Antibody Fv design against a MoaD/ThiS family protein

The target, a MoaD/ThiS family protein from an Armatimonadota bacterium: MDAMKVEVRLFGSLREYLPQDARGHRAFVELDDGSTVHSLLQRLGVPNISYVVTVNDEAVDALHQLQDGDVVSVFPPIAGG

The starting Fv, heavy chain (HC) and light chain (LC): VH: QVQLVQSGAEVKKPGSSVKVSCKASGGTINNFTISWVRQAPGQGLEWMGWILKVFDRTNYAQKFQGRVIITADESSNTAYMELNSLKSEDTAVYYCAKTKNPQFNGEPHAGFGAMDIWGQGTMVTVSS VL: DIVLTQTPLSLPVSLGDQASISCRSSQSVLNSNGNNYLHWYLQKPGQSPKLLIYKASNRESGVPDRFSGSGSGTDFTLKISRVEAEDLGVYFCSQDIKISSITFGAGTKLELK

The two are predicted to dock like this:
Amino acid sequence: MDAMKVEVRLFGSLREYLPQDARGHRAFVELDDGSTVHSLLQRLGVPNISYVVTVNDEAVDALHQLQDGDVVSVFPPIAGG
Amino acid sequence: QVQLVQSGAEVKKPGSSVKVSCKASGGTINNFTISWVRQAPGQGLEWMGWILKVFDRTNYAQKFQGRVIITADESSNTAYMELNSLKSEDTAVYYCAKTKNPQFNGEPHAGFGAMDIWGQGTMVTVSS
Amino acid sequence: DIVLTQTPLSLPVSLGDQASISCRSSQSVLNSNGNNYLHWYLQKPGQSPKLLIYKASNRESGVPDRFSGSGSGTDFTLKISRVEAEDLGVYFCSQDIKISSITFGAGTKLELK
């Protein structure tokens, strides 16, 4: 089974969904080849809420296919409007 | 309505540092993405970096990496930009600006976007 | 970094003329979500820049309908249907398709003949 590794960064209230071995906002997650942003977030238990995801600093949708070495950042909604 | 008011003009010597403040009203700076943009006399706009304090996240333009420090203080509702090792080519007007927040219009917030509110600008003159 | 090339750099007009300003991007600024992360600003003499158009074609609140934006991917246009005196100044396009690198075009000066 081929695996890839991505860096995940969860911000704000989403930090509680990081693995126990996370450092600050970030952790490394192993995924099967062909995994998407959706697969990653389900793996982490992130609830299906309105958030923004970037991969290598570019906004993506949940169907975006991840590649080995990708940096995935997830931002929750910000109150205030 | 959101307003951004910047600190006054500064005259600095080469090799020194400057720290420009940007005080917000009509909103909480913690929840804004605040960019810093400069404009040398007679020239265009140059993005320096941004901060989104609620997530403790900053990004710096590669040109300024290592010389610029962008911070925000929630209690004073103020963002700061500090530029070190000043040179004469750093003479410019320095602006702070808030990005348009898509979540205020029901879209997901990415912490980025068009800069819809700008401070009045702070002239920094580096005289040799 | 993504380079934005504006043409023309100087656009002399008479009041009442149509004006058209181009911004060409070295890489696409169209996101898979359908949005173009390209914006237009006007800087009037002695003033801070002011947002006119965001995401290629959306007029900011308070911007007159004589301003319109169009384009997608790499080629974008700002049009002014009838230039008024308060429209004079320097127009900048800007992009933020990636949050780590925001860039501006060099500007187009709209000025009287």
């Amino acid at each position: 089974m081929d695996a890839m590794k991505v860096e995940v960064r969860l911000f704000g209230s989403l930090r509680e969904y990081l693995p126990q071995d996370a450092r600050g906002h970030r952790a490394f997650v192993e995924l099967d080849d062909g995994s998407t942003v959706h697969s990653l977030l389900q793996r982490l238990g992130v609830p299906n809420i309105s958030y923004v995801v970037t991969v290598n600093d570019e906004a993506v949708d949940a169907l975006h296919q991840l590649q080995d070495g990708d940096v995935v950042s997830v931002f929750p909604p910000i109150a205030g409007g | 309505q959101v307003q951004l008011v910047q600190s006054g003009a500064e005259v600095k010597k080469p090799g020194s540092s400057v720290k420009v403040s940007c005080k917000a009203s009509g909103g909480t700076i913690n929840n804004f993405t605040i960019s810093w943009v400069r404009q040398a006399p007679g020239q265009g706009l140059e993005w320096m970096g941004w901060i989104l304090k609620v997530f403790d996240r900053t990004n710096y333009a590669q040109k300024f990496q290592g010389r610029v420090i962008i911070t925000a203080d929630e209690s004073s509702n103020t963002a700061y930009m500090e530029l070190n090792s000043l040179k004469s080519e750093d003479t410019a007007v320095y602006y702070c600006a808030k990005t348009k927040n898509p979540q205020f219009n029901g879209e997901p917030h990415a912490g980025f976007g068009a800069m819809d509110i700008w401070g009045q600008g702070t002239m920094v003159t580096v005289s040799s | 970094d993504i380079v934005l090339t504006q043409t023309p750099l100087s656009l002399p007009v008479s009041l009442g003329d149509q004006a058209s300003i181009s911004c060409r991007s070295s890489q696409s600024v169209l996101n898979s979500n359908g949005n173009n992360y390209l914006h237009w600003y006007l800087q009037k003499p002695g003033q801070s820049p002011k947002l006119l158009i965001y995401k290629a074609s959306n007029r900011e609140s308070g911007v007159p309908d004589r301003f319109s934006g169009s384009g997608s991917g790499t080629d974008f246009t700002l049009k002014i249907s009838r230039v008024e005196a308060e429209d004079l100044g320097v127009y900048f396009c800007s992009q933020d398709i990636k949050i780590s690198s925001i860039t501006f075009g060099a500007g187009t000066k709209l000025e009287l003949k």

All structures and binding effects described here come from computation, and none has been measured. Numbering is sequential along each chain, and residues not marked HC or LC belong to the target.

The starting Fv covers two neighboring surfaces. One is hydrophobic, formed by strand residues Phe11 and Phe75 and the C-terminal stretch through Pro76, Pro77 and Ile78, and the HC loops lie over it. The other is an acidic edge at Asp57 and Glu58, met mainly by CDR-L3.

Round 1. The replacements are HC p.Arg57Glu + LC p.Ser100Phe. HC Arg57, in CDR-H2, lies against Phe11 and Phe75 and forms a salt bridge with Asp57, though it is also close to the like-charged Arg9. LC Ser100 hydrogen-bonds to Asp57. Computed binding goes down, and the variant has no reliable docked position. Both replacements remove a partner of Asp57 and one brings in a negative charge, so either could be responsible.

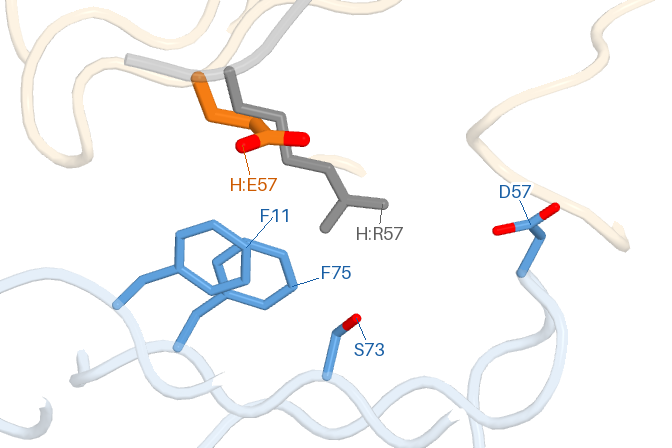
HC p.Arg57Glu beside target Phe11, Asp57, Ser73 and Phe75, with the old side chain in gray, the new one in orange and target residues in blue. These views use one predicted model apiece and draw its polar contacts as dashes; the text goes by what most predictions agree on, which may be fewer bonds.

Round 2. Next comes HC p.Phe104Leu + LC p.Lys98Phe + LC p.Ser100Ile. HC Phe104 rests on the terminal Gly81, LC Lys98 on Glu58, and LC Ser100 bonds to Asp57. The result is a predicted loss, with no well-defined complex. Putting greasy side chains in place of an amine and a hydroxyl plausibly suits the acidic edge poorly, but the three effects cannot be separated.

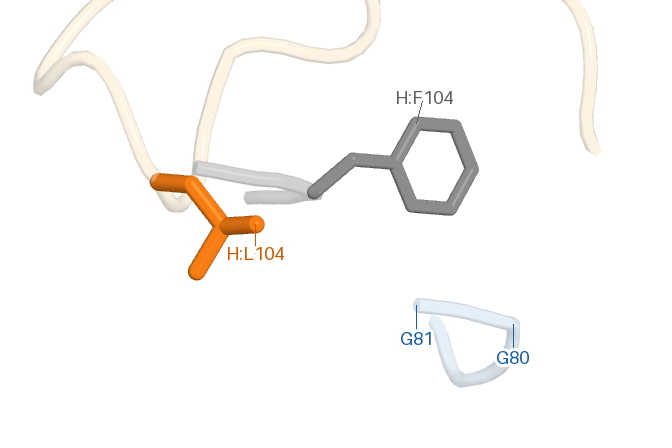
HC p.Phe104Leu near target Gly80 and Gly81, with the variant superposed on the earlier pose.

Round 3. HC p.Leu52Tyr + HC p.Phe104Trp enlarges the residues touching Ile78 and Gly81, respectively. The pair is predicted to diminish binding, and the model cannot place the Fv with confidence. The larger rings may crowd the target's tail, although no contacts are available to show it.

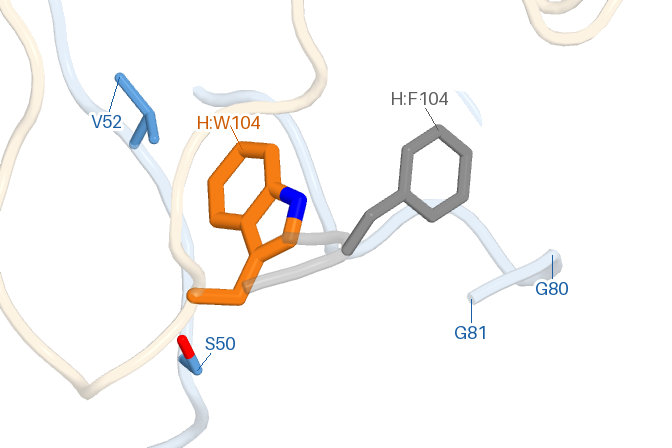
HC p.Phe104Trp overlaid on the earlier pose, with target Ser50, Val52, Gly80 and Gly81.

Round 4. LC p.Ile99Ala shortens a CDR-L3 residue that pairs with Asp57 backbone to backbone and also packs against it. Predicted affinity decreases, and the docking becomes uncertain. Alanine can still make the main-chain bond, so the branched side chain probably contributes something itself, either packing or support for the loop's shape.

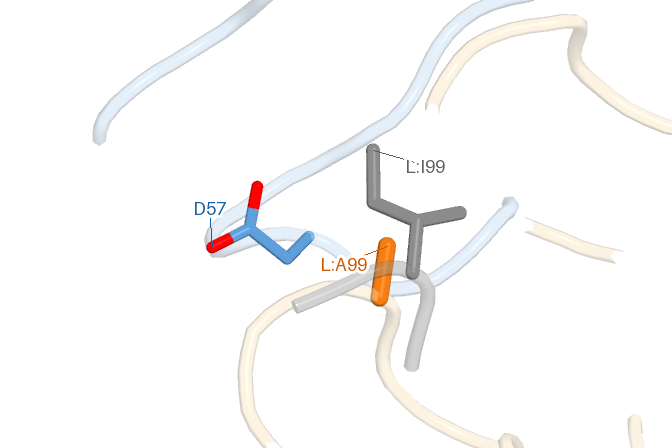
LC p.Ile99Ala next to target Asp57.

Round 5. This round combines HC p.Leu52Met + HC p.Phe55Leu + HC p.Phe104Tyr. HC Leu52 touches Ile78 and HC Phe104 touches Gly81, while HC Phe55 sits among Phe11, Gly12, Phe75, Pro76 and Ile78. The combination is predicted to be deleterious and yields no dependable pose. I suspect the loss of the HC Phe55 ring, since leucine would fill that patch less fully, but it is not tested alone.

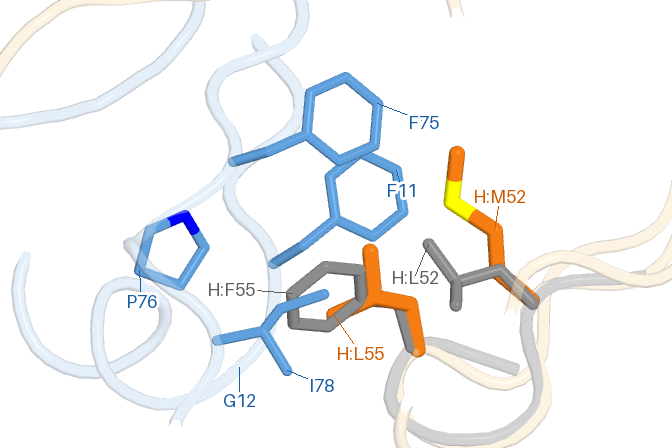
HC p.Phe55Leu and HC p.Leu52Met laid onto the earlier pose, with target Phe11, Gly12, Phe75, Pro76 and Ile78.

Round 6. In HC p.Leu52Ile + HC p.Ala110Phe + LC p.Asn31Tyr, the outgoing residues respectively contact Ile78, graze Val52 and hydrogen-bond to the Ala59 backbone. Computed binding falls, and no convincing arrangement emerges. A ring may be too large at HC 110, or the Ala59 bond may be missed.

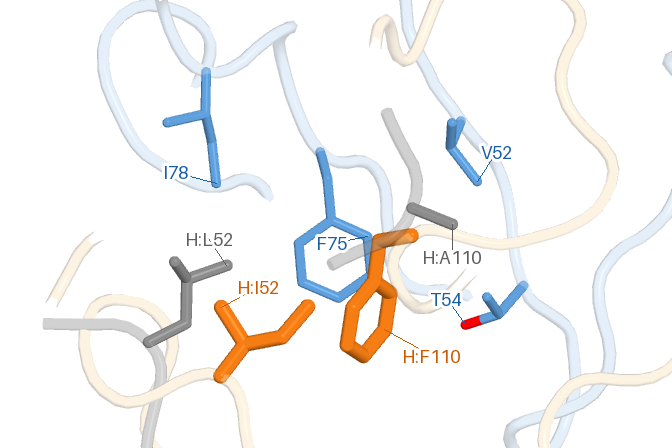
HC p.Ala110Phe and HC p.Leu52Ile with target Val52, Thr54, Phe75 and Ile78.

Round 7. HC p.Asn31Ser alters a CDR-H1 residue that leans on Ile78 and hydrogen-bonds to the Ala79 backbone. It is predicted to be roughly neutral, so the starting design remains the current lead. The serine only brushes Ile78 and lacks the Ala79 bond, while HC Phe112 picks up Ala59. The bond appears dispensable, or else the new contact offsets it.

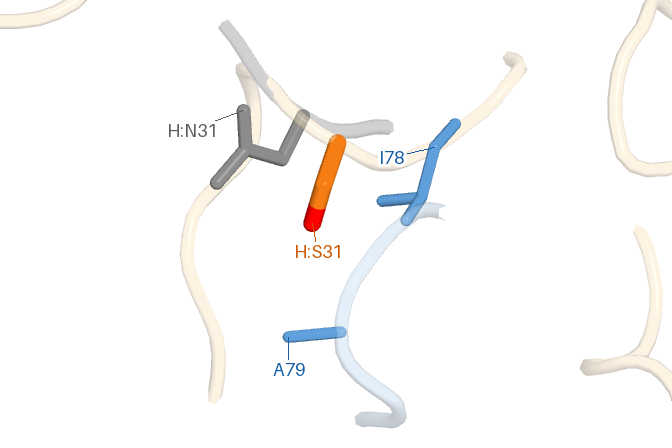
HC p.Asn31Ser beside target Ile78 and Ala79.

Round 8. Here the variant is HC p.Asn31Glu + HC p.Pro108Lys + LC p.Ile97Val. HC Asn31 contacts Ile78 and Ala79, HC Pro108 just reaches Val52, and LC Ile97 lies against Glu58. There is a predicted loss, and the binding mode is unresolved. A carboxylate beside Ile78 or thinner packing on Glu58 could be costly, but no single replacement can be blamed.

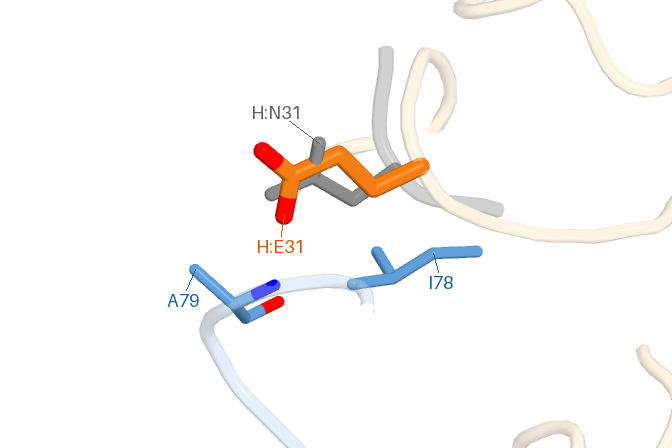
HC p.Asn31Glu beside target Ile78 and Ala79.

Round 9. HC p.Phe104Lys swaps the CDR-H3 ring resting on Gly81 for a flexible, charged side chain. Computed binding goes up, and this variant becomes the current lead. The lysine has no persistent target contact, and HC Phe112 gains Ala59, as it did without benefit in round 7. The contacts therefore do not explain the gain. Perhaps a polar residue suits this position better than a ring with only a terminal glycine to cover it.

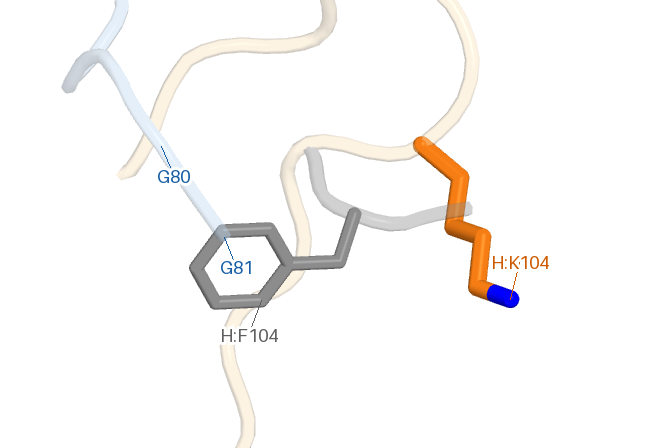
HC p.Phe104Lys near target Gly80 and Gly81.

Round 10. HC p.Ala110Ile adds bulk where, in the current lead, the alanine nestles against Val52 and Phe75. Predicted affinity decreases. The isoleucine keeps Phe75 but loses Val52, which suggests that a branched side chain cannot settle where the methyl group fits.

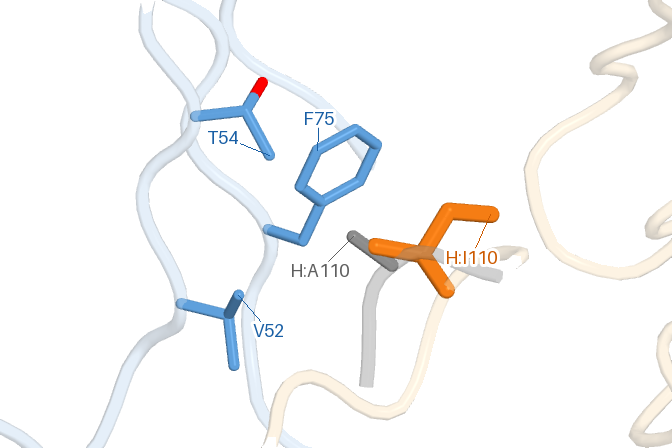
HC p.Ala110Ile with target Val52, Thr54 and Phe75.

Round 11. LC p.Lys98Gln removes the charge from a residue that now lies against Asp57. A large predicted loss follows, and the Fv no longer docks reliably. Glutamine is still long and polar, so the likely missing ingredient is positive charge beside Asp57 and Glu58. That would also fit the phenylalanine variant in round 2.

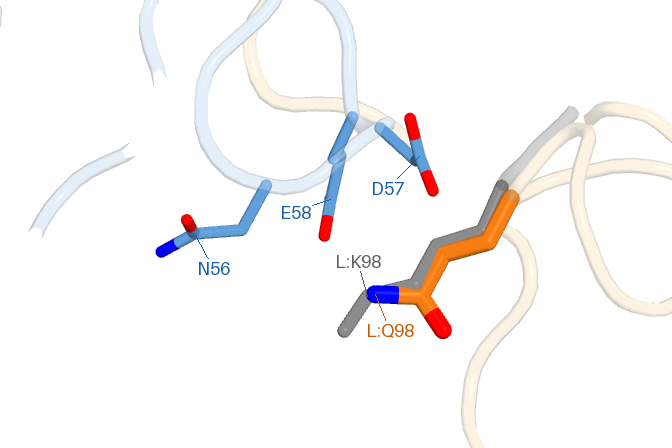
LC p.Lys98Gln near target Asn56, Asp57 and Glu58.

Round 12. HC p.Pro102Glu + HC p.Pro108Lys replaces two CDR-H3 prolines. HC Pro102 has no lasting target contact, whereas HC Pro108 now packs against Ser50, Tyr51, Val52 and Pro77. The pair is predicted to boost binding greatly and becomes the current lead. The pose shifts, and HC Lys108 packs on Ile78 and forms a main-chain hydrogen bond with it, while HC Glu102 stays off the target. HC Lys104 now bonds to Ser50 and the Tyr51 backbone, and HC Glu107 touches Ser50. In exchange, HC Ala110 leaves Phe75, and HC Phe112 leaves Thr54 and Glu58. Proline is rigid and has no amide hydrogen, so its removal plausibly lets the loop rearrange and pair with the tail. Neither replacement is isolated, and HC p.Pro108Lys was also part of the predicted loss in round 8.

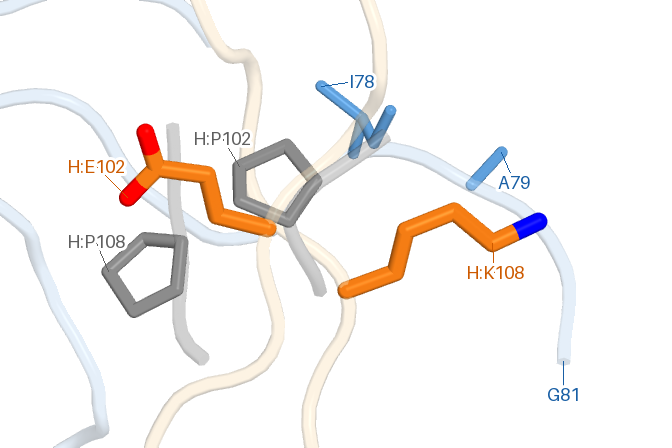
HC p.Pro108Lys and HC p.Pro102Glu with target Ile78, Ala79 and Gly81, the earlier binder superposed on the new pose.

Round 13. LC p.Ile97Asp puts a carboxylate in place of the aliphatic group packed against Glu58. Computed binding drops sharply. The aspartate sits close to Glu58, and repulsion between them probably outweighs the new packing of LC Asn31 on Ala59 and LC Lys98 on Glu58.

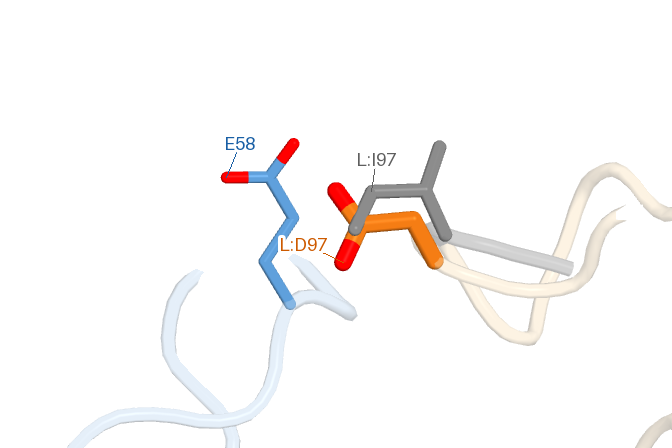
LC p.Ile97Asp next to target Glu58.

Round 14. The replacements are HC p.His109Tyr + HC p.Ala110Ile. In the current lead, HC His109 hydrogen-bonds to Ser50 and packs against it, Tyr51, Val52 and Pro77, while HC Ala110 touches Ile78. Together they are predicted to be strongly deleterious. The tyrosine bonds to the Ser50 backbone and extends the packing to Pro76, the isoleucine keeps Ile78, and HC Phe112 gains Phe75. However, HC Lys104 and HC Glu107 lose Ser50, and LC Lys98 loses Asp57. The isoleucine is the likelier culprit given round 10, although that test used the earlier pose.

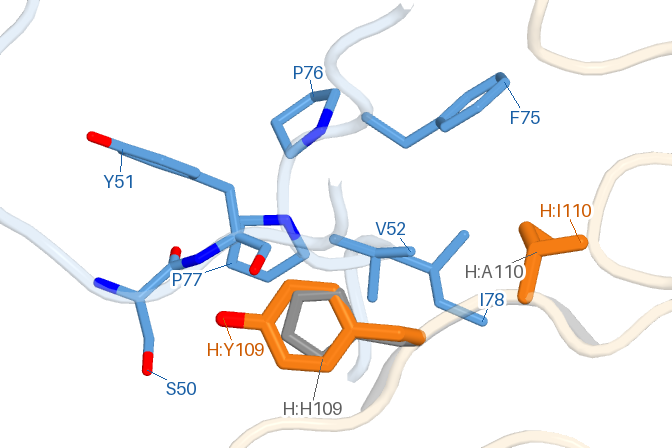
HC p.His109Tyr and HC p.Ala110Ile with target Ser50, Tyr51, Val52 and Phe75 through Ile78.

Round 15. This variant is HC p.Arg57Leu + HC p.His109Tyr + LC p.Ile97Leu. HC Arg57 packs on Phe11 and Phe75, pairs with Asp57, bonds to Ser73 and sits near Arg9. HC His109 contacts Ser50 through Val52 and Pro77, and LC Ile97 touches Glu58. Predicted affinity increases, making this the current lead. HC Leu57 keeps both phenylalanines, giving up the polar bonds but escaping Arg9. HC Tyr109 bonds to Ser50 and to the Ser50 and Tyr51 backbone, and adds Pro76 to its packing. LC Leu97 keeps Glu58. Relief of repulsion and a better-anchored ring may both help, though credit cannot be assigned. HC Lys104 and HC Glu107 again lose Ser50, so those losses alone are unlikely to explain round 14.

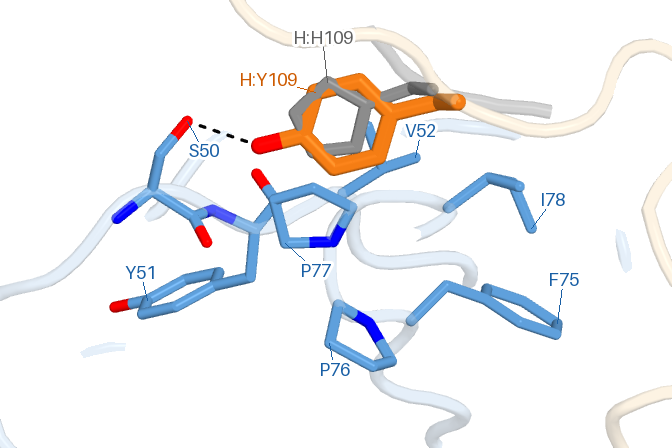
HC p.His109Tyr with target Ser50, Tyr51, Val52 and Phe75 through Ile78.

The best design overall is that of round 15, with a confidently modelled interface and a large predicted gain over the start. It carries HC p.Arg57Leu + HC p.Pro102Glu + HC p.Phe104Lys + HC p.Pro108Lys + HC p.His109Tyr + LC p.Ile97Leu.

Its sequence: VH: QVQLVQSGAEVKKPGSSVKVSCKASGGTINNFTISWVRQAPGQGLEWMGWILKVFDLTNYAQKFQGRVIITADESSNTAYMELNSLKSEDTAVYYCAKTKNEQKNGEKYAGFGAMDIWGQGTMVTVSS VL: DIVLTQTPLSLPVSLGDQASISCRSSQSVLNSNGNNYLHWYLQKPGQSPKLLIYKASNRESGVPDRFSGSGSGTDFTLKISRVEAEDLGVYFCSQDLKISSITFGAGTKLELK

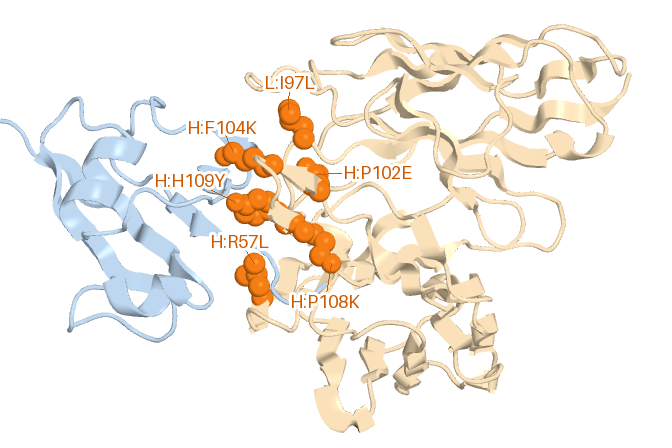
The whole final complex, with the target in pale blue, the binder in pale orange and side chains that differ from the start as orange spheres.

The predictions favor a binder that matches each part of this site in kind. Over Phe11, Phe75, Pro76 and Ile78, they favor hydrophobic cover, with HC Phe55 retained and leucine accepted at HC 57. In CDR-H3, they favor lysine over phenylalanine at HC 104, non-proline residues at HC 102 and 108 taken together, and main-chain pairing with Ile78. HC 109 takes a hydrogen-bonding ring against Ser50, Tyr51 and Val52, provided HC 110 stays small. At Asp57 and Glu58, they favor an aliphatic residue at LC 97, a positive charge at LC 98 and isoleucine over alanine at LC 99, with the LC Ser100 hydroxyl retained on weaker evidence. They argue most clearly against an acid beside Glu58, neutralizing LC Lys98 and adding bulk at HC 110.